# Designing a minibinder against a TfoX domain-containing protein

The target, from a Bacillota TfoX domain-containing protein, has this sequence: MMGILSDLPNIGEIVEKQLNDVGITTYEQLKECGSKQAWLKVRAIDPSACIHRLYALEGAILGVKKNQLPIETKAELKNFFNAFSK

The starting minibinder, 94 residues long, has this sequence: NLEEYLKEYLEFKKYVIKTANEIKELKEKLKNIPTKDRKRYEEAVKEFDEFEKSGEYDKLKKDPGYSMDGLIRIFRAFLYILVRLESILARANA

The site is mostly helical. On the target, Leu40, Phe80, Ala83 and Phe84 offer a nonpolar surface, with Lys36, Gln37, Lys41 and Asn79 supplying polar groups. The binder meets it with helices 1 and 4.

All structures and outcomes here are computed rather than measured, so every verdict on binding is a prediction from a modeled interface. Each round makes substitutions in the binder and compares the result with the parent sequence, the best design so far.

## Round 1

Problem: What happens when Leu79 in helix 4 changes to Met?

Solution: The variant is a poorer predicted binder. Leu79 rests against target Leu40, whereas the Met variant has no reliable placement on the target. Both side chains are nonpolar, so branched leucine may simply fit better than flexible methionine.

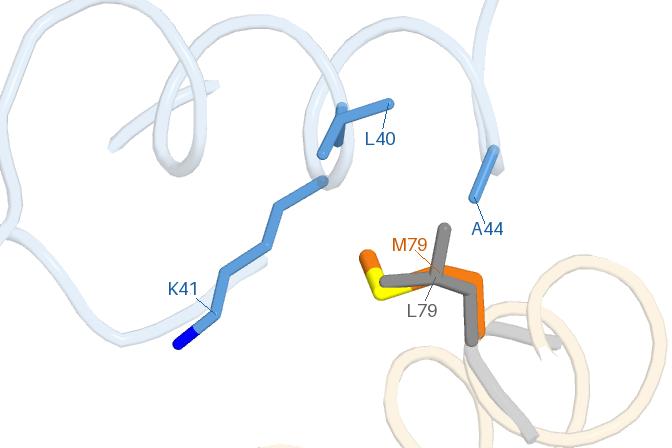
Leu79 to Met, overlaid on the parent's pose near target Leu40, Lys41 and Ala44, with the old side chain gray, the new one orange and target residues blue. In every panel, a dashed line is a polar contact in that particular model; the discussion ignores those that don't recur across predictions.

## Round 2

Problem: How does Arg76 to Lys, also in helix 4, compare?

Solution: Predicted binding is about the same, and the parent sequence stays. Arg76 lies against target Phe84 and hydrogen-bonds to its backbone. Lysine keeps the packing and the positive charge but loses the hydrogen bond, which suggests that this bond is dispensable.

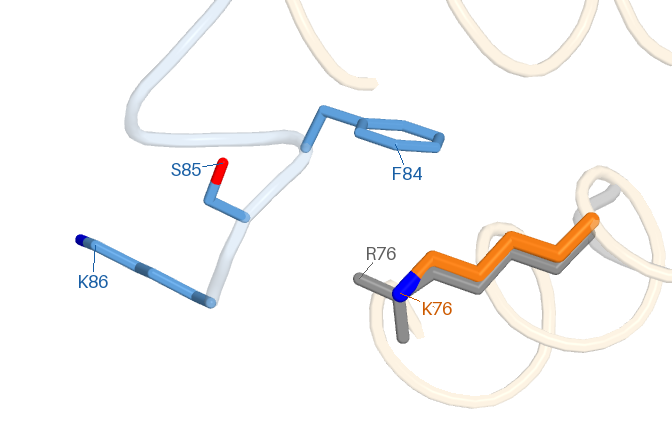
Arg76 to Lys beside target Phe84, Ser85 and Lys86.

## Round 3

Problem: What follows from Glu4 to Lys together with Arg76 to Pro?

Solution: The pair makes a far poorer predicted binder. In the parent, Glu4 in helix 1 hydrogen-bonds to target Asn79 and Arg76 engages target Phe84; the variant cannot be docked with confidence. Proline disrupts helices and is a plausible cause, though the charge reversal at position 4 may contribute.

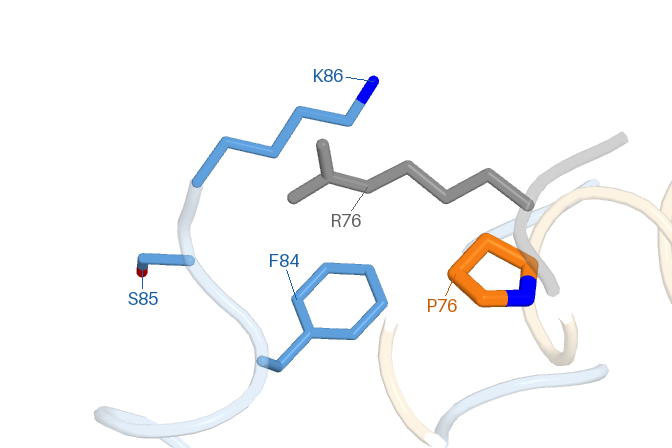
Arg76 to Pro near target Phe84, Ser85 and Lys86.

## Round 4

Problem: What does Glu22 to Leu do in helix 1?

Solution: A poorer predicted binder results, with an uncertain binding mode. Glu22 only grazes target Lys41, so direct contact explains little. Its negative charge may help near that lysine in a way leucine cannot.

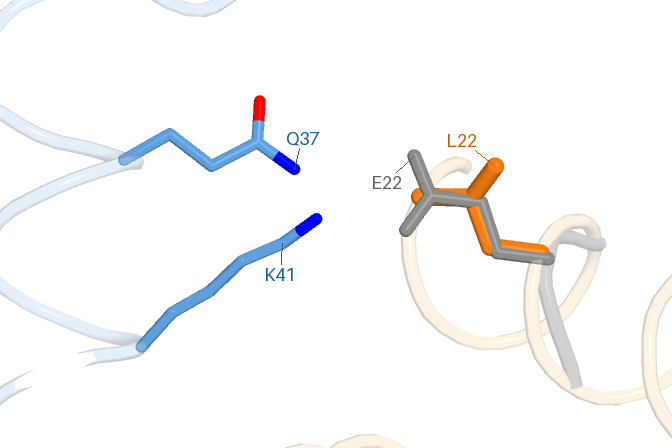
Glu22 to Leu, overlaid on the parent's pose, with target Gln37 and Lys41.

## Round 5

Problem: How does the binder respond to Lys7 to Leu plus Arg76 to Met?

Solution: It becomes a poorer predicted binder, and the model finds no dependable arrangement. Lys7 in helix 1 has no lasting contact with the target, while Arg76 engages target Phe84. Methionine is long but uncharged, so lost charge may matter, though either substitution could be responsible.

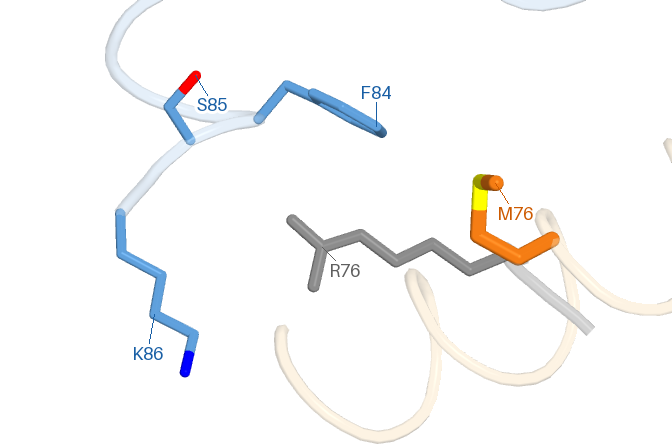
Arg76 to Met next to target Phe84, Ser85 and Lys86.

## Round 6

Problem: What is the effect of Lys18 to Gln with Glu86 to Ala?

Solution: The variant is roughly level with the parent as a predicted binder and is not kept. In helix 1, Gln18 preserves the hydrogen bond to target Gln37 but gives up lysine's packing there. In helix 4, Ala86 loses the salt bridge to target Lys41 and just brushes target Asp21. That bridge appears optional, unless the substitutions offset each other.

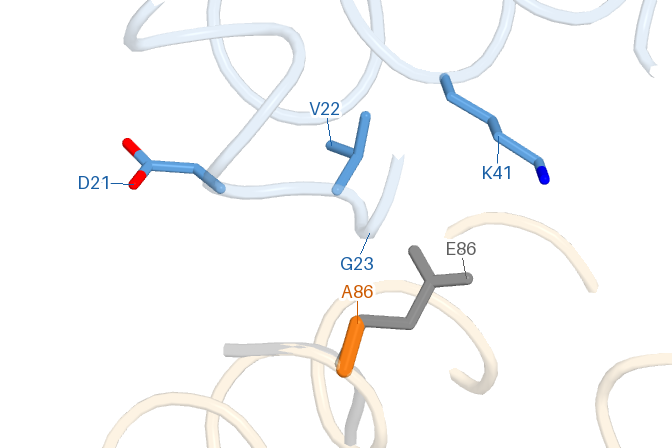
Glu86 to Ala with target Asp21, Val22, Gly23 and Lys41.

## Round 7

Problem: How do Phe12 to Arg and Leu79 to Val fare together?

Solution: They give a poorer predicted binder whose position on the target is unresolved. Phe12 in helix 1 normally nestles against target Phe80, Ala83 and Phe84, and Leu79 against target Leu40. Arginine brings charge to a greasy patch, while valine has less reach and suits helices less well. Either could hurt.

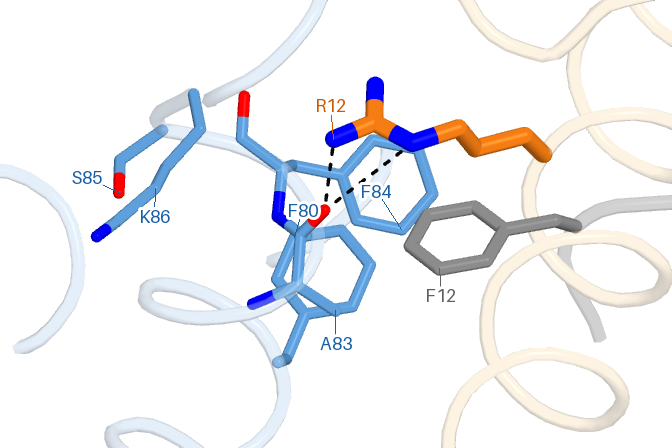
Phe12 to Arg near target Phe80, Ala83 and Phe84.

## Round 8

Problem: What comes of Lys7 to Leu combined with Glu11 to Ile?

Solution: This design is a poorer predicted binder, with no trustworthy model of the complex. Glu11 in helix 1 forms a salt bridge with target Lys36, which isoleucine cannot reproduce. That is a reasonable explanation, but the change at Lys7 prevents a firm assignment.

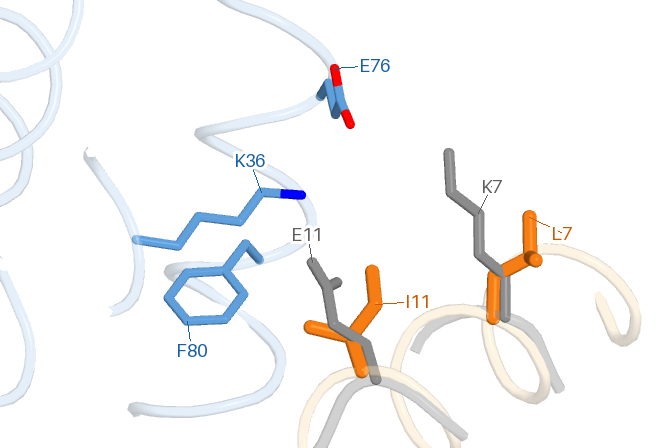
Glu11 to Ile and Lys7 to Leu with target Lys36, Glu76 and Phe80.

## Round 9

Problem: What does Arg76 to Leu do by itself?

Solution: It yields a poorer predicted binder. Arginine's contacts with target Phe84 give way to an ill-defined pose. That phenylalanine lies near the end of a target helix, where exposed backbone carbonyls tend to favor positive charge. This could explain why lysine substitutes adequately and leucine does not.

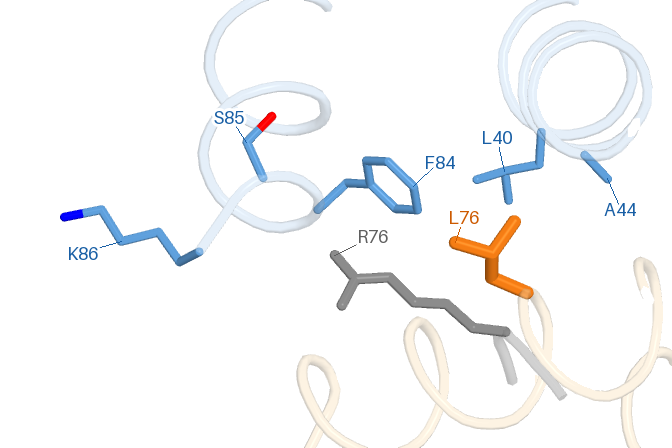
Arg76 to Leu with target Leu40, Ala44, Phe84, Ser85 and Lys86.

## Round 10

Problem: Where do Phe12 to Glu and Ser87 to Ile leave the design?

Solution: They leave it a poorer predicted binder, without a settled docking position. Ser87 in helix 4 makes no consistent target contact. Suspicion therefore falls on placing a carboxylate where Phe12 meets target Phe80, Ala83 and Phe84, although that substitution is not tested alone.

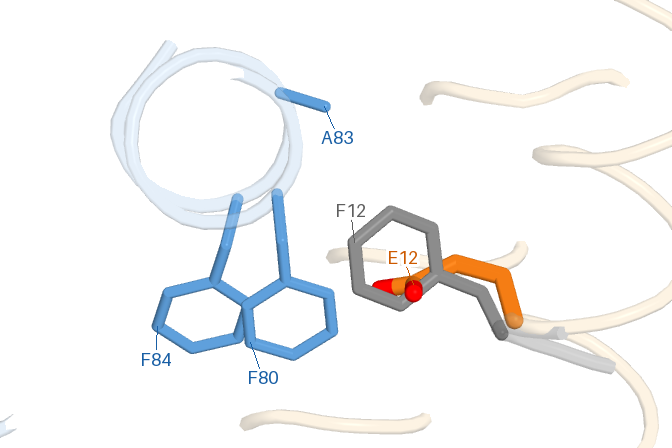
Phe12 to Glu, overlaid on the parent's pose, facing target Phe80, Ala83 and Phe84.

## Round 11

Problem: How does Arg76 to Val perform alongside Glu86 to Asp?

Solution: The result is a poorer predicted binder that the model cannot place reliably. Valine lacks the length and charge that Arg76 presents to target Phe84. Aspartate shortens the acid that pairs with target Lys41. Since Ala86 is tolerated in round 6, position 76 seems the likelier cause.

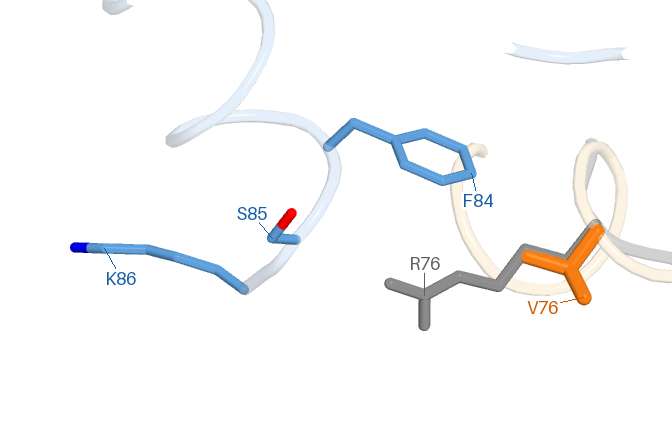
Arg76 to Val, overlaid on the parent's pose, near target Phe84, Ser85 and Lys86.

## Round 12

Problem: What happens with Glu8 to Asp and Phe12 to Tyr, both in helix 1?

Solution: Together they make a poorer predicted binder with a doubtful pose. Glu8 only skims target Asn79, Phe80 and Ala83, and aspartate is shorter and less suited to a helix. Tyrosine adds a hydroxyl that may sit badly in Phe12's nonpolar surroundings. Their separate effects are unknown.

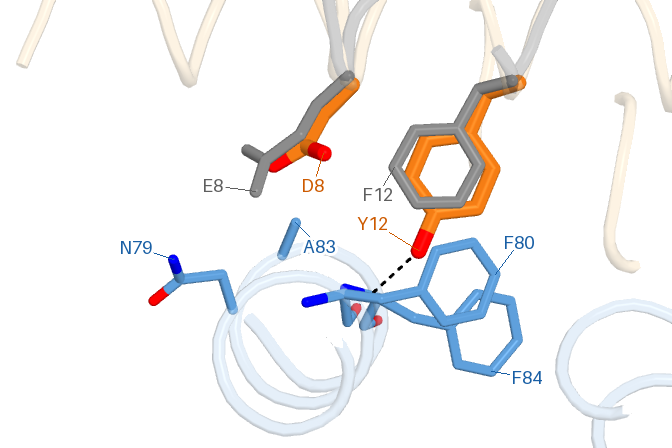
Phe12 to Tyr and Glu8 to Asp with target Asn79, Phe80, Ala83 and Phe84.

## Round 13

Problem: What is the outcome of Arg76 to Phe?

Solution: The variant is a poorer predicted binder. An aromatic ring could in principle stack on target Phe84, but no convincing complex emerges. Like leucine, it offers neither charge nor a hydrogen-bond donor, which fits a preference for a basic side chain here.

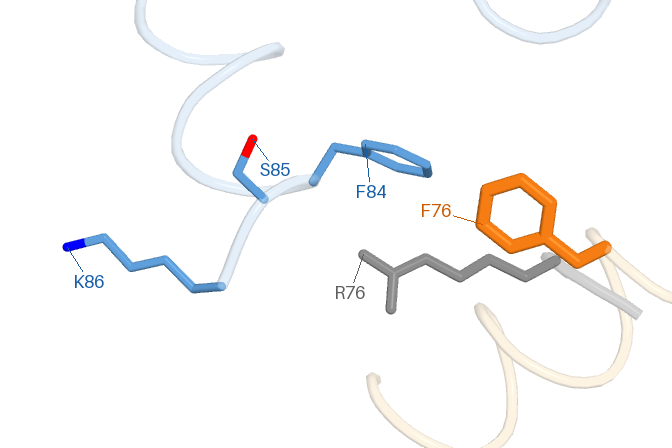
Arg76 to Phe beside target Phe84, Ser85 and Lys86.

## Round 14

Problem: How does Glu8 to Leu change things?

Solution: It makes a far better predicted binder, which becomes the parent sequence. Where glutamate only skims the surface, Leu8 packs against target Asn79 and Phe80. Binder Leu79 also gains contact with target Phe84. Leucine probably extends the nonpolar patch around Phe12, one helical turn away, while removing a charge from its edge.

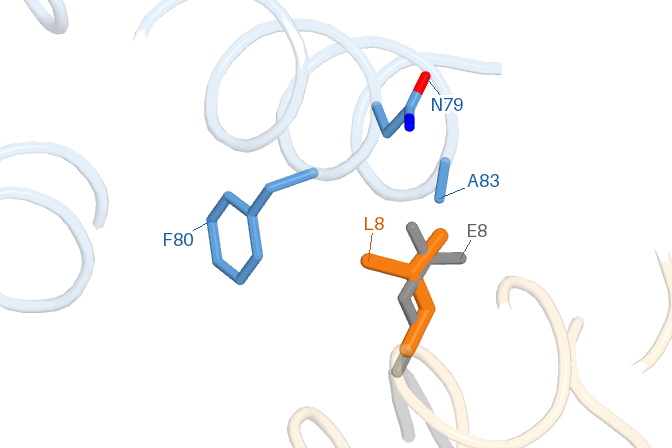
Glu8 to Leu facing target Asn79, Phe80 and Ala83.

## Round 15

Problem: What does Glu3 to Leu do near the start of helix 1?

Solution: Predicted binding is essentially unchanged, so Glu3 stays. Neither side chain keeps in touch with the target. The same exchange that helps at position 8 seems to need a surface to pack against.

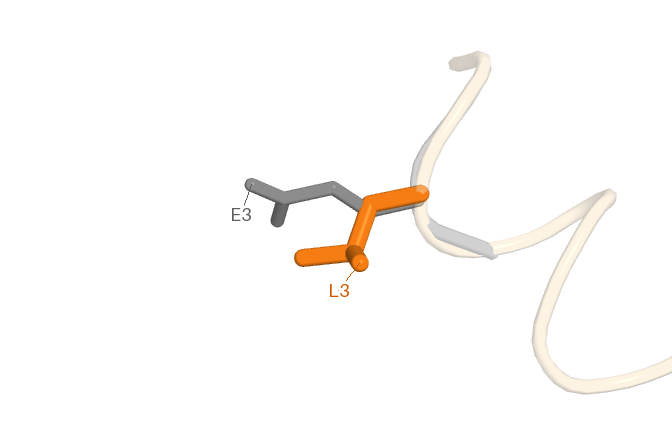
Glu3 to Leu, with no target residue close enough to draw.

## Round 16

Problem: How does Arg76 to Leu fare in the parent sequence carrying Leu8?

Solution: The variant is a far poorer predicted binder. The parent's hydrogen bond and packing at target Phe84 give way to an unreliable pose. The extra packing in helix 1 apparently cannot make up for losing the basic residue in helix 4.

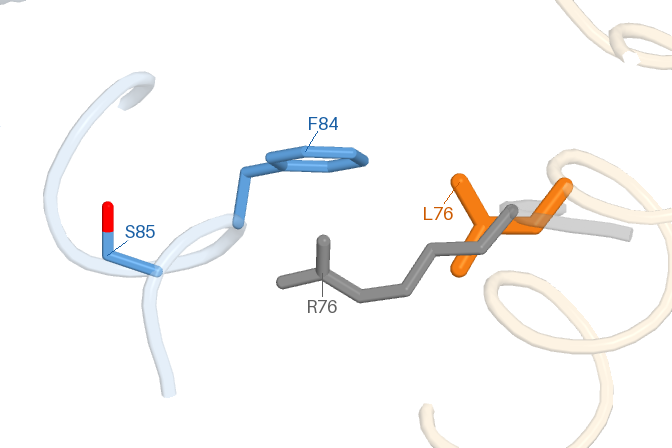
Arg76 to Leu near target Phe84 and Ser85.

## Round 17

Problem: What do Lys18 to Phe and Phe75 to Leu do together?

Solution: They produce a far better predicted binder, and both join Leu8 in the parent sequence. Phe18 has only a glancing contact with target Gln37, against which lysine packs. In helix 4, Leu75 keeps phenylalanine's contacts with target Leu40 and Phe84.

Elsewhere, binder Leu79 and Leu82 gain packing against target Lys41. Binder Glu86 loses its salt bridge to that lysine, binder Glu11 leaves target Phe80, and binder Leu79 leaves target Phe84. The smaller Leu75 may let helix 4 settle differently, but neither substitution can be credited alone.

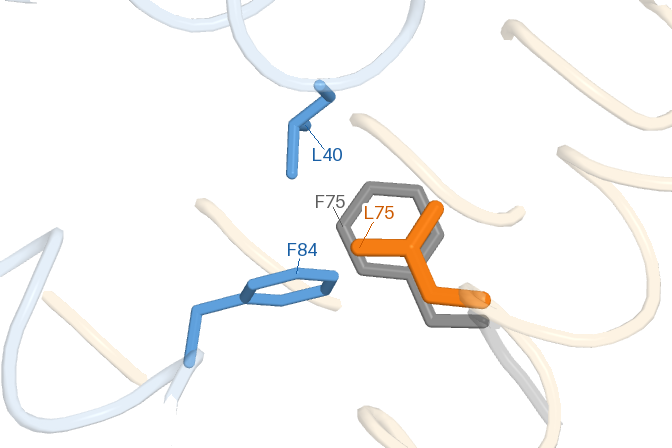
Phe75 to Leu beside target Leu40 and Phe84.

## Round 18

Problem: What is the effect of Ile72 to Leu in helix 4?

Solution: The variant is neither a better nor a poorer predicted binder, and Ile72 stays. Isoleucine packs against target Phe84, while leucine only brushes it and target Ala83. Binder Leu8 gains contact with target Ala83 and binder Glu22 hydrogen-bonds to target Gln37, perhaps balancing the loss.

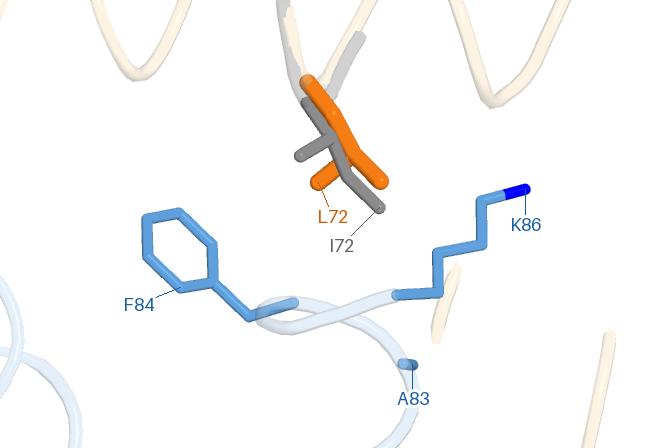
Ile72 to Leu with target Ala83, Phe84 and Lys86.

## What the target asks of a binder

The best design comes from round 17 and carries Glu8 to Leu, Lys18 to Phe and Phe75 to Leu. It is a far better predicted binder than the starting design, and its interface is modeled with confidence.

Its sequence is: NLEEYLKLYLEFKKYVIFTANEIKELKEKLKNIPTKDRKRYEEAVKEFDEFEKSGEYDKLKKDPGYSMDGLIRILRAFLYILVRLESILARANA

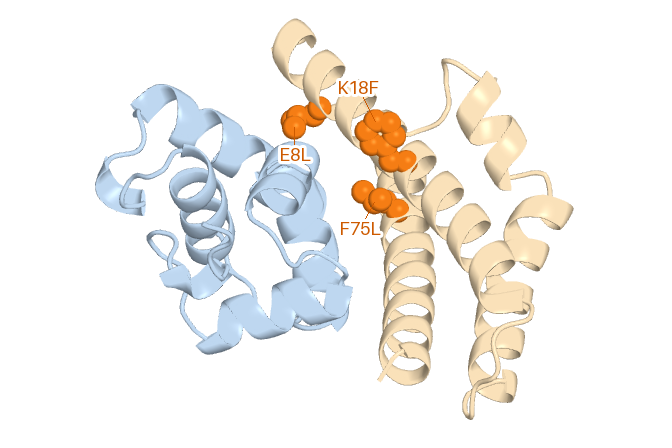
The final complex, with the target pale blue, the binder pale orange and side chains that differ from the start shown as orange spheres.

The predictions favor a broad nonpolar face across both helices. In binder helix 1, Leu8 covers target Asn79 and Phe80, Phe12 meets target Phe80, Ala83 and Phe84, and Tyr15 spans target Lys36, Gln37, Leu40 and Phe80. In helix 4, Ile72, Leu75, Leu79 and Leu82 pack along target Phe84, Leu40 and Lys41, while Val83 reaches target Ala44 and Ile45. Leu75 and Phe18 are supported only as a pair.

Around that face, the predictions favor complementary charges. Binder position 76 does best with a long, basic side chain, Arg or Lys, beside target Phe84. In the final model, binder Lys7, Glu11 and Glu22 form salt bridges with target Glu76, Lys36 and Lys41 respectively, although Glu11 also lies near the like-charged target Glu76. The salt bridge from binder Glu86 appears expendable.

The predictions argue against nonpolar residues or proline at binder position 76, methionine at 79 and leucine at 22. Charged or more polar replacements for Phe12, and nonpolar ones for Lys7 and Glu11, also look unfavorable, though they are tested only in combinations. Added nonpolar bulk is favored where it meets the target, as at position 8, and brings no predicted gain at the distant position 3.